Side-chain recognition between a minibinder and a Piscirickettsia adenylyltransferase

The target was a probable nicotinate-nucleotide adenylyltransferase from Piscirickettsia, possibly one domain of the full protein.

Target sequence: MIPCVDTDTRHVALFGGTFDPIHSGHLRIAYELYQTCFFDEFAFIPCYQPVHKAENQGVPVQVRLAMLESALEATPFVIEHAEIERAGPSYAVDTLENLKKMHVKRHYYFIMGADSLLSFHKWQRFERLFELVHLVVVGRPGYVVNERSAIMAYLQGRLVDSLEQLQSEEAGLVYISPWMMLDISSTMVRERLKKNESIRYLVPEPVEQMILQLNCYK

Its site combined a loop bearing V59 and P60 with helical surfaces bearing Q62, V63, L65, A66, I84, E85, Q213 and L214. A 69-residue minibinder met this largely nonpolar patch mainly through its first two helices.

Starting design: SRRRRRRLLALLAVALEEEQAGNEGAEDFYKALFKYIDSDDEADLEAALKNPAQKKRYDELKAEFDASQ

Co-folded model of the target and the binder:
């Protein structure tokens, strides 16, 4: 029995988010997925986000990108800049269409938390995304995906029981994994900073140092 | 490197000030800064500092970061 190896096809994980800031919960779950050895590349996709002054008290995308780069420096993960390079309102579908056009021998696996999955049917052109990627869903404390969730109507015939089963198609399958994110959120980090509370161990040390040096999120 | 880190911190501090001020004329600065973060290229640094007011602010902030080291 000889293992079947397809060296022409790359399996690329894409982990999207605002990362405002990147935190240890992001890194912990990314490393968990990376350790499966299923993916040839694991990329973070920082989103560009139009900012209303009254609604968003975060930091410019350049600051978020710098923190992300510092967090990933000693890791095997890379940054996919496609979304922020478009410099305007952008949707995951537009980014993924561009990536698929540029790289014909790649299978993409869009990593999302259960919270994102529960509202996935509200994403711009979400049905198109099933033609472009597989979804890999990780648990998020406080969020439950079940038969009564609105998204379940769109998952019929797409659910598989393992990462390996995603390889039966190029896109359109969904794996709801048993892995759970740590109970850390960017909101939690920002709230602690507003209260002058420590964020030690909630974010990587280089990120903590940058936040303190720039006096971010006050 | 330690030199790159201090320059980057100063540029990011300028970006934070521009965002808080709601400065509409900062689009060229943000675009150049984005390239500099990725490239670490002196030409991109120079492009980010073309505006005299931003250059002055950058120099002030960099001096503050240098003094705190």
């Amino acid at each position: 029995m000889i293992p079947c190896v397809d060296t022409d096809t790359r399996h690329v994980a894409l982990f999207g988010g605002t990362f405002d800031p990147i935190h240890s919960g992001h890194l912990r779950i990314a490393y968990e997925l990376y350790q499966t050895c299923f993916f040839d590349e694991f990329a973070f996709i920082p989103c560009y986000q139009p900012v209303h002054k009254a609604e968003n008290q975060g930091v410019p995308v350049q600051v978020r990108l710098a923190m992300l780069e510092s967090a990933l420096e000693a890791t095997p993960f890379v940054i996919e800049h496609a979304e922020i390079e478009r410099a305007g309102p952008s949707y995951a579908v537009d980014t993924l269409e561009n990536l698929k056009k540029m790289h014909v021998k790649r299978h993409y696996y869009f990593i999302m938390g259960a919270d994102s999955l529960l509202s996935f049917h509200k994403w711009q052109r979400f049905e198109r995304l099933f033609e472009l990627v597989h979804l890999v869903v990780v648990g998020r404390p406080g969020y439950v995906v079940n038969e009564r969730s609105a998204i379940m109507a769109y998952l019929q015939g797409r659910l598989v029981d393992s990462l390996e089963q995603l390889q039966s198609e190029e896109a359109g399958l969904v794996y709801i994994s048993p892995w759970m994110m740590l109970d850390i959120s960017s909101t939690m980090v920002r709230e602690r900073l507003k209260k002058n509370e420590s964020i030690r161990y909630l974010v990587p040390e280089p990120v903590e140092q940058m936040i303190l040096q720039l006096n971010c999120y006050k | 490197s330690r030199r790159r880190r201090r320059r980057l911190l100063a540029l990011l501090a300028v970006a934070l000030e521009e965002e808080q001020a709601g400065n509409e004329g900062a689009e060229d600065f943000y675009k150049a800064l984005f390239k500099y973060i990725d490239s670490d290229d002196e030409a991109d640094l120079e492009a980010a500092l073309k505006n005299p007011a931003q250059k002055k602010r950058y120099d002030e902030l960099k001096a503050e970061f240098d003094a705190s080291q």

All structures and effects on binding were computed rather than measured, and may be mistaken. Each candidate was made from the best design so far and compared with it. Substitutions always refer to the binder.

The first candidate carried A13K + I37Q. A13 had grazed the target's L214, and I37 had rested against its Q62 and L65. The pair was predicted to be helpful and was carried forward. K13 lay along L214 and hydrogen-bonded to its backbone, while Q37 bonded to the backbone of Q62. Long side chains with polar tips can cover a surface and also satisfy exposed backbone groups, which may explain the joint gain.

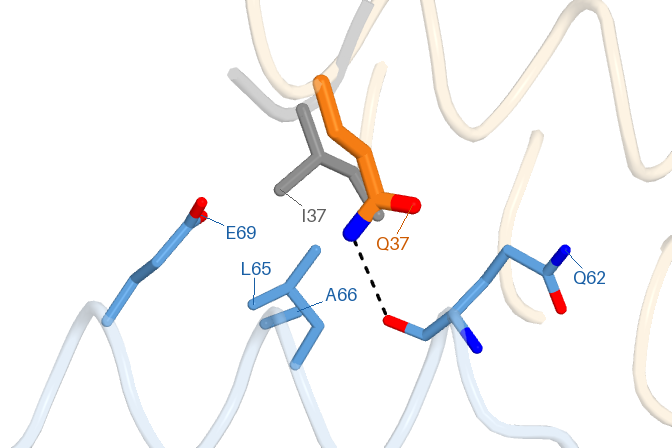
I37Q beside the target's Q62, L65, A66 and E69, with the old side chain gray, the new one orange and target residues blue. The close-ups each come from a single predicted structure, whose polar contacts are dashed; a bond that most other predictions lack is treated as absent in the text.

In L12I + Y30D + F65H, L12 had been nestled among the target's Q62, V63, A66 and L214. Y30 had touched Q62 and bonded to it through its own backbone, and F65 had brushed the target's Q213. The combination was computed to be strongly unfavorable. No reliable binding arrangement emerged, so the damage could not be traced to one substitution.

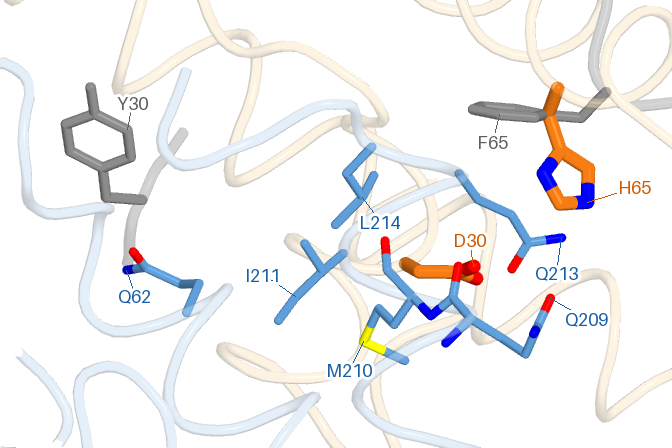
Y30D and F65H, overlaid on the earlier design's pose, near the target's Q62, Q213 and L214.

L12G + K13S + E27D altered the same leucine, the lysine bonded to the target's L214, and a glutamate with no lasting target contact. The prediction was that this would be very harmful, and the binder could not be placed with confidence. Glycine tends to destabilize helices, and serine probably could not match the lysine's reach.

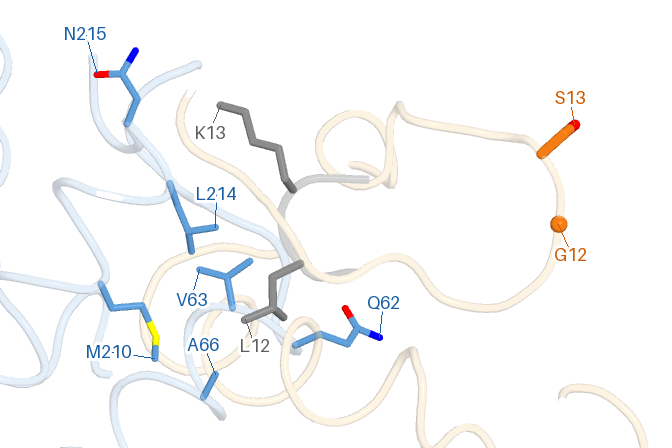
L12G and K13S, superimposed on the earlier pose, with the target's Q62, V63, A66 and L214.

Next came K13R + L33M + Q37A. K13 and Q37 had bonded to the target's backbone at L214 and Q62, and L33 had leaned on Q62. This set was computed to be highly unfavorable, and its placement was uncertain. Arginine kept the charge, but alanine could not supply the glutamine's hydrogen bond, one possible cause.

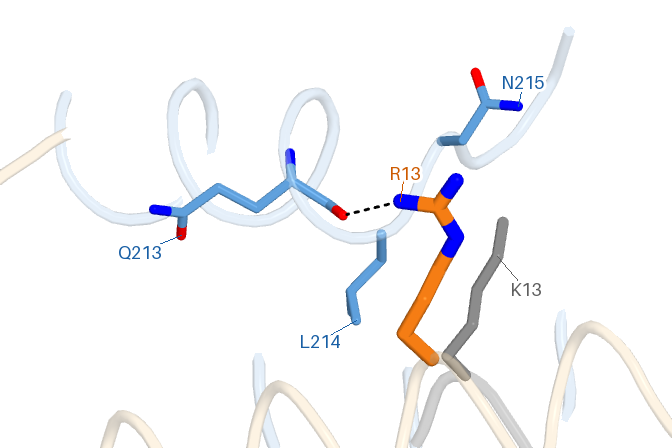
K13R beside the target's Q213, L214 and N215.

A15D + L16A + E19K changed a stretch facing the target's P60. A15 had skimmed that proline, E19 had lain against it, and L16 had covered V59, P60, V63, L214 and C216. Together the substitutions were predicted to be severely harmful. The model offered no dependable pose, plausibly because a large hydrophobic side chain was removed while a charge was added beside nonpolar surface.

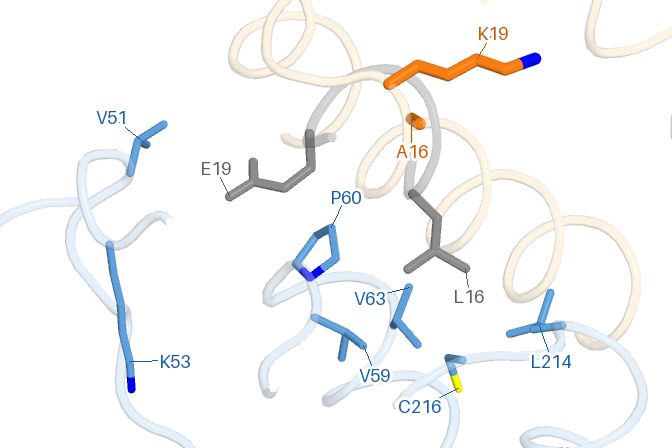
L16A and E19K, laid over the earlier pose, among the target's V51, V59, P60, V63 and L214.

Y30Q + D41S replaced the tyrosine against the target's Q62 and a loop aspartate away from the interface. The result was computed to be markedly unfavorable. Yet Q30 kept both the contact and the backbone-mediated bond to Q62, and S41 stayed clear of the target. The contacts did not explain the loss.

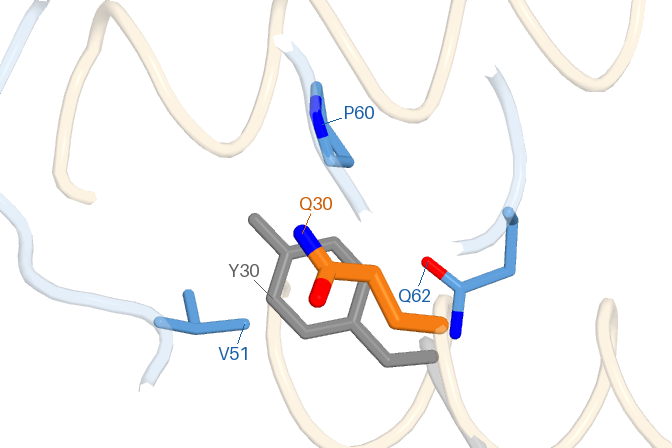
Y30Q with the target's V51, P60 and Q62.

L12S + K62V exchanged the leucine lying among the target's Q62, V63, A66 and L214, along with a fourth-helix binder lysine that had no regular target contact. The pair was predicted to be very harmful. S12 reached only V63 and L214. The binder's R4 gained a salt bridge to the target's E69, but its R5 lost a bond to Q213 and its D38 came close to the like-charged E85. That repulsion may have contributed.

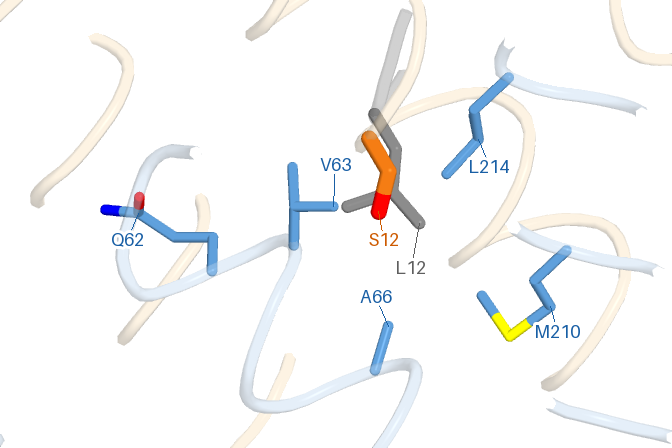
L12S near the target's Q62, V63, A66 and L214.

In L16Y + D38A, L16 had spanned the target's V59, P60, V63, L214 and C216, whereas D38 had held no steady contact. The change was computed to be unfavorable. Y16 no longer touched V63 or L214, A38 engaged nothing, and the binder's Y30 lost its bond to Q62. The broad ring probably fitted this hollow less well than leucine.

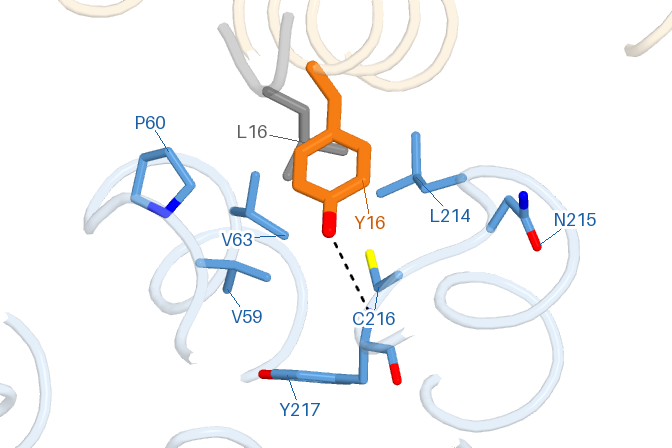
L16Y among the target's V59, P60, V63, L214 and C216.

L12S + A15L again shortened the leucine beside the target's V63 and A66, while enlarging the alanine at the edge of P60. A strongly harmful effect was predicted. S12 kept V63 and L214, L15 pressed against P60, and the binder's R4 and R5 formed salt bridges with E69 and E73. Meanwhile R5 lost Q213 and L16 lost C216. New contacts evidently did not guarantee a better fit, perhaps because the helix sat differently.

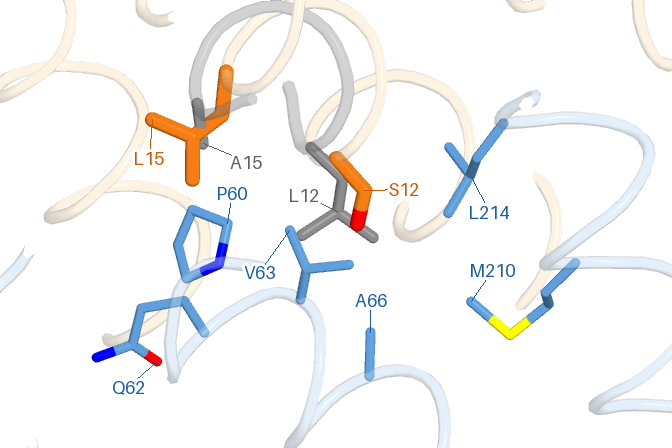
L12S and A15L with the target's P60, Q62, V63 and A66.

R6I + E19M replaced an arginine with no persistent target contact and the glutamate lying on the target's P60. This candidate was computed to be favorable and became the best design so far. I6 remained off the interface, while M19 spread across V51, G58, V59 and P60. Flexible, uncharged methionine probably suited this nonpolar surface better than a charged residue, although R6I could also have contributed.

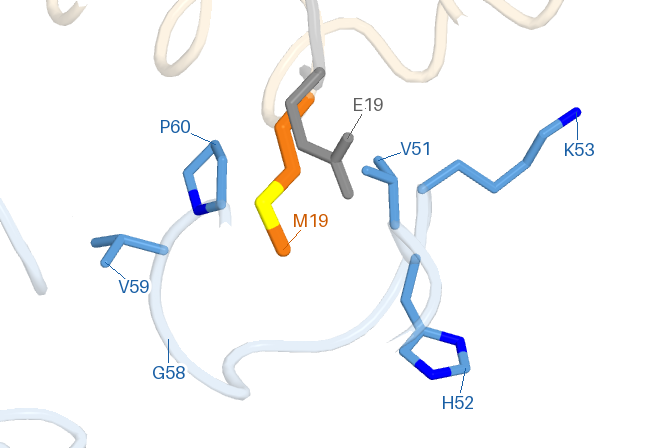
E19M beside the target's V51, G58, V59 and P60.

In L12I + Y30K, the leucine had contacted the target's Q62, V63, A66 and L214, and the tyrosine now touched V51 as well as Q62. The substitutions were predicted to be highly harmful, leaving no trustworthy pose. Every replacement of Y30 had accompanied a large loss, suggesting that its ring mattered, though none was tested alone.

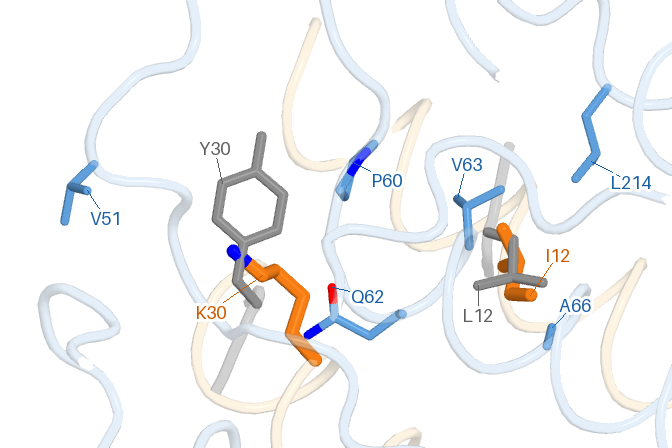
L12I and Y30K, placed on the earlier pose, near the target's V51, Q62, V63 and L214.

L16V + Q37S + F65S shortened side chains that had met the target's V59 and C216, its Q62, and its Q213, respectively. The outcome was computed to be very unfavorable. V16 touched V63 and C216, neither serine held a contact, and the binder shifted, losing the bond from K13 to L214. The smaller residues apparently could not maintain the original seating.

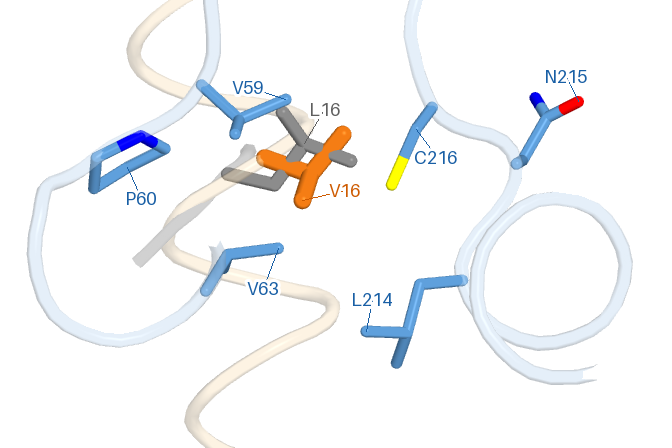
L16V with the target's V59, V63, L214 and C216.

L12S + E24P + D38I changed the leucine amid the target's Q62, V63, A66 and L214, a loop glutamate that grazed its K53, and an aspartate without a steady partner. The combination was predicted to be helpful, and all three were retained. S12 touched V63 and L214, P24 made no lasting contact, and I38 settled against H81 and E85. The binder's R4 paired with E69, and its L9 reached M210. Since L12S had appeared in two losing candidates, its new context probably mattered: isoleucine removed a negative charge near E85, and proline may have stiffened the loop.

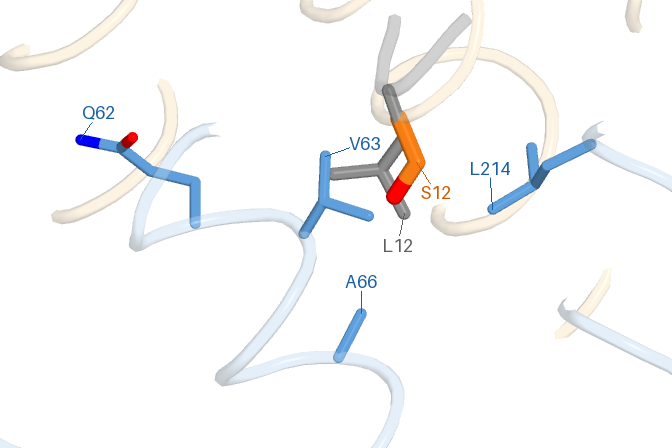
L12S beside the target's Q62, V63, A66 and L214.

I38T + F65S replaced the isoleucine against the target's H81 and E85 and the phenylalanine against its Q213. This was computed to be unfavorable. T38 kept only H81, S65 lost touch with the target, and the binder's L9 left M210. Reduced nonpolar coverage at either position could account for the decline.

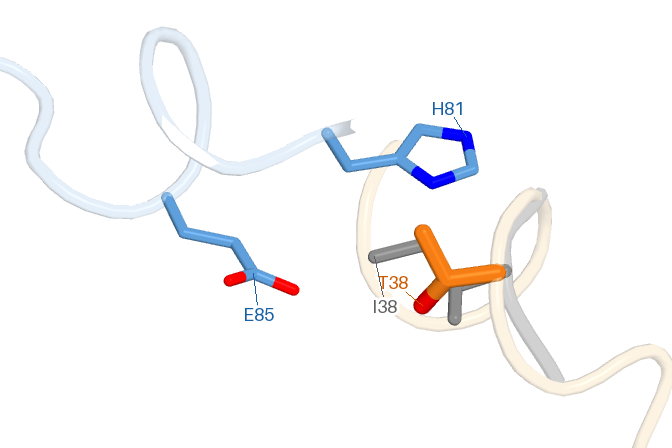
I38T with the target's H81 and E85.

In V14I + F34T + D59E, only F34 had consistently contacted the target, at L65, H81, I84 and E85. The set was computed to be favorable and was carried forward. T34 stayed against I84 and hydrogen-bonded to Q62, while I14 and E59 remained outside the interface. The binder's R5 also bonded to the backbone of P206, and its L8 met A66. A smaller, polar residue may have let the helices settle better, although no substitution was isolated.

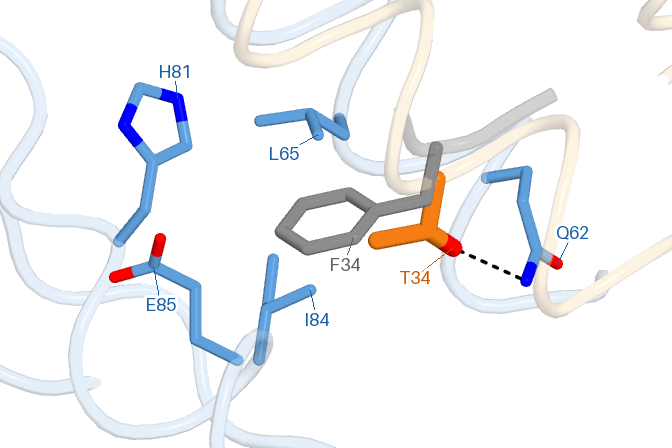
F34T among the target's Q62, L65, H81, I84 and E85.

A15L + Q37I enlarged the alanine resting on the target's P60 and replaced the glutamine that touched L65 and bonded to the backbone of Q62. The pair was predicted to be strongly harmful. L15 reached P60 and Q62, and I37 touched Q62 and L65 but could not form the hydrogen bond. The binder's K13 and R5 also lost their bonds to the target's backbone. Crowding at position 15 and lost polar anchoring were both plausible causes.

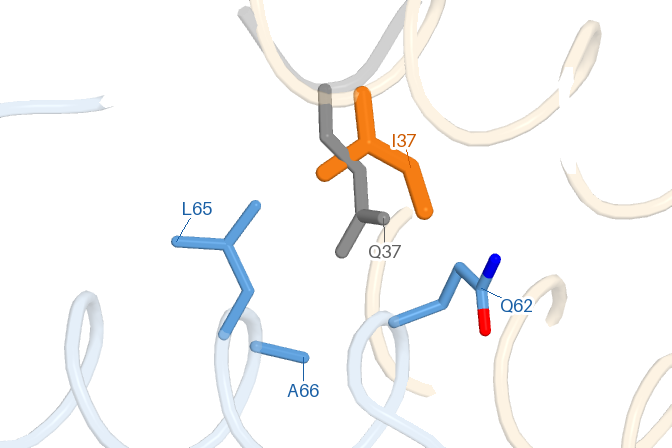
Q37I beside the target's Q62, L65 and A66.

The best design overall therefore combined R6I + L12S + A13K + V14I + E19M + E24P + F34T + I37Q + D38I + D59E. It was predicted to bind far better than the start, with a confidently modelled interface.

Final design: SRRRRIRLLALSKIALEEMQAGNPGAEDFYKALTKYQISDDEADLEAALKNPAQKKRYEELKAEFDASQ

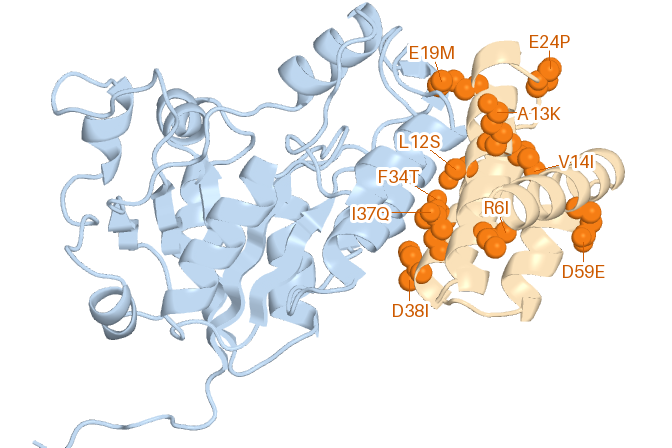
The final complex, with the target pale blue, the binder pale orange and side chains that differ from the start as orange spheres.

For this target, the predictions favored nonpolar cover bordered by hydrogen bonds. On the binder's first helix, that meant leucine at 9 against the target's M210, Q213 and L214, leucine at 16 against V59, V63, L214 and C216, and methionine at 19 over V51 and P60. Lysine at 13 reached the backbone of L214, and arginine at 4 paired with E69. On the second helix, tyrosine at 30, threonine at 34 and glutamine at 37 surrounded the target's Q62, while isoleucine at 38 covered H81 and E85. Phenylalanine at 65 rested on Q213.

The predictions argued against enlarging the binder's A15, resizing L16, replacing Y30 or F65, giving up the hydrogen bonds at 13 and 37, or leaving a negative charge near the target's E85. Serine at 12 appeared in a favored design only in the right company. Because every candidate changed several residues, these preferences were better supported as combinations than as independent rules.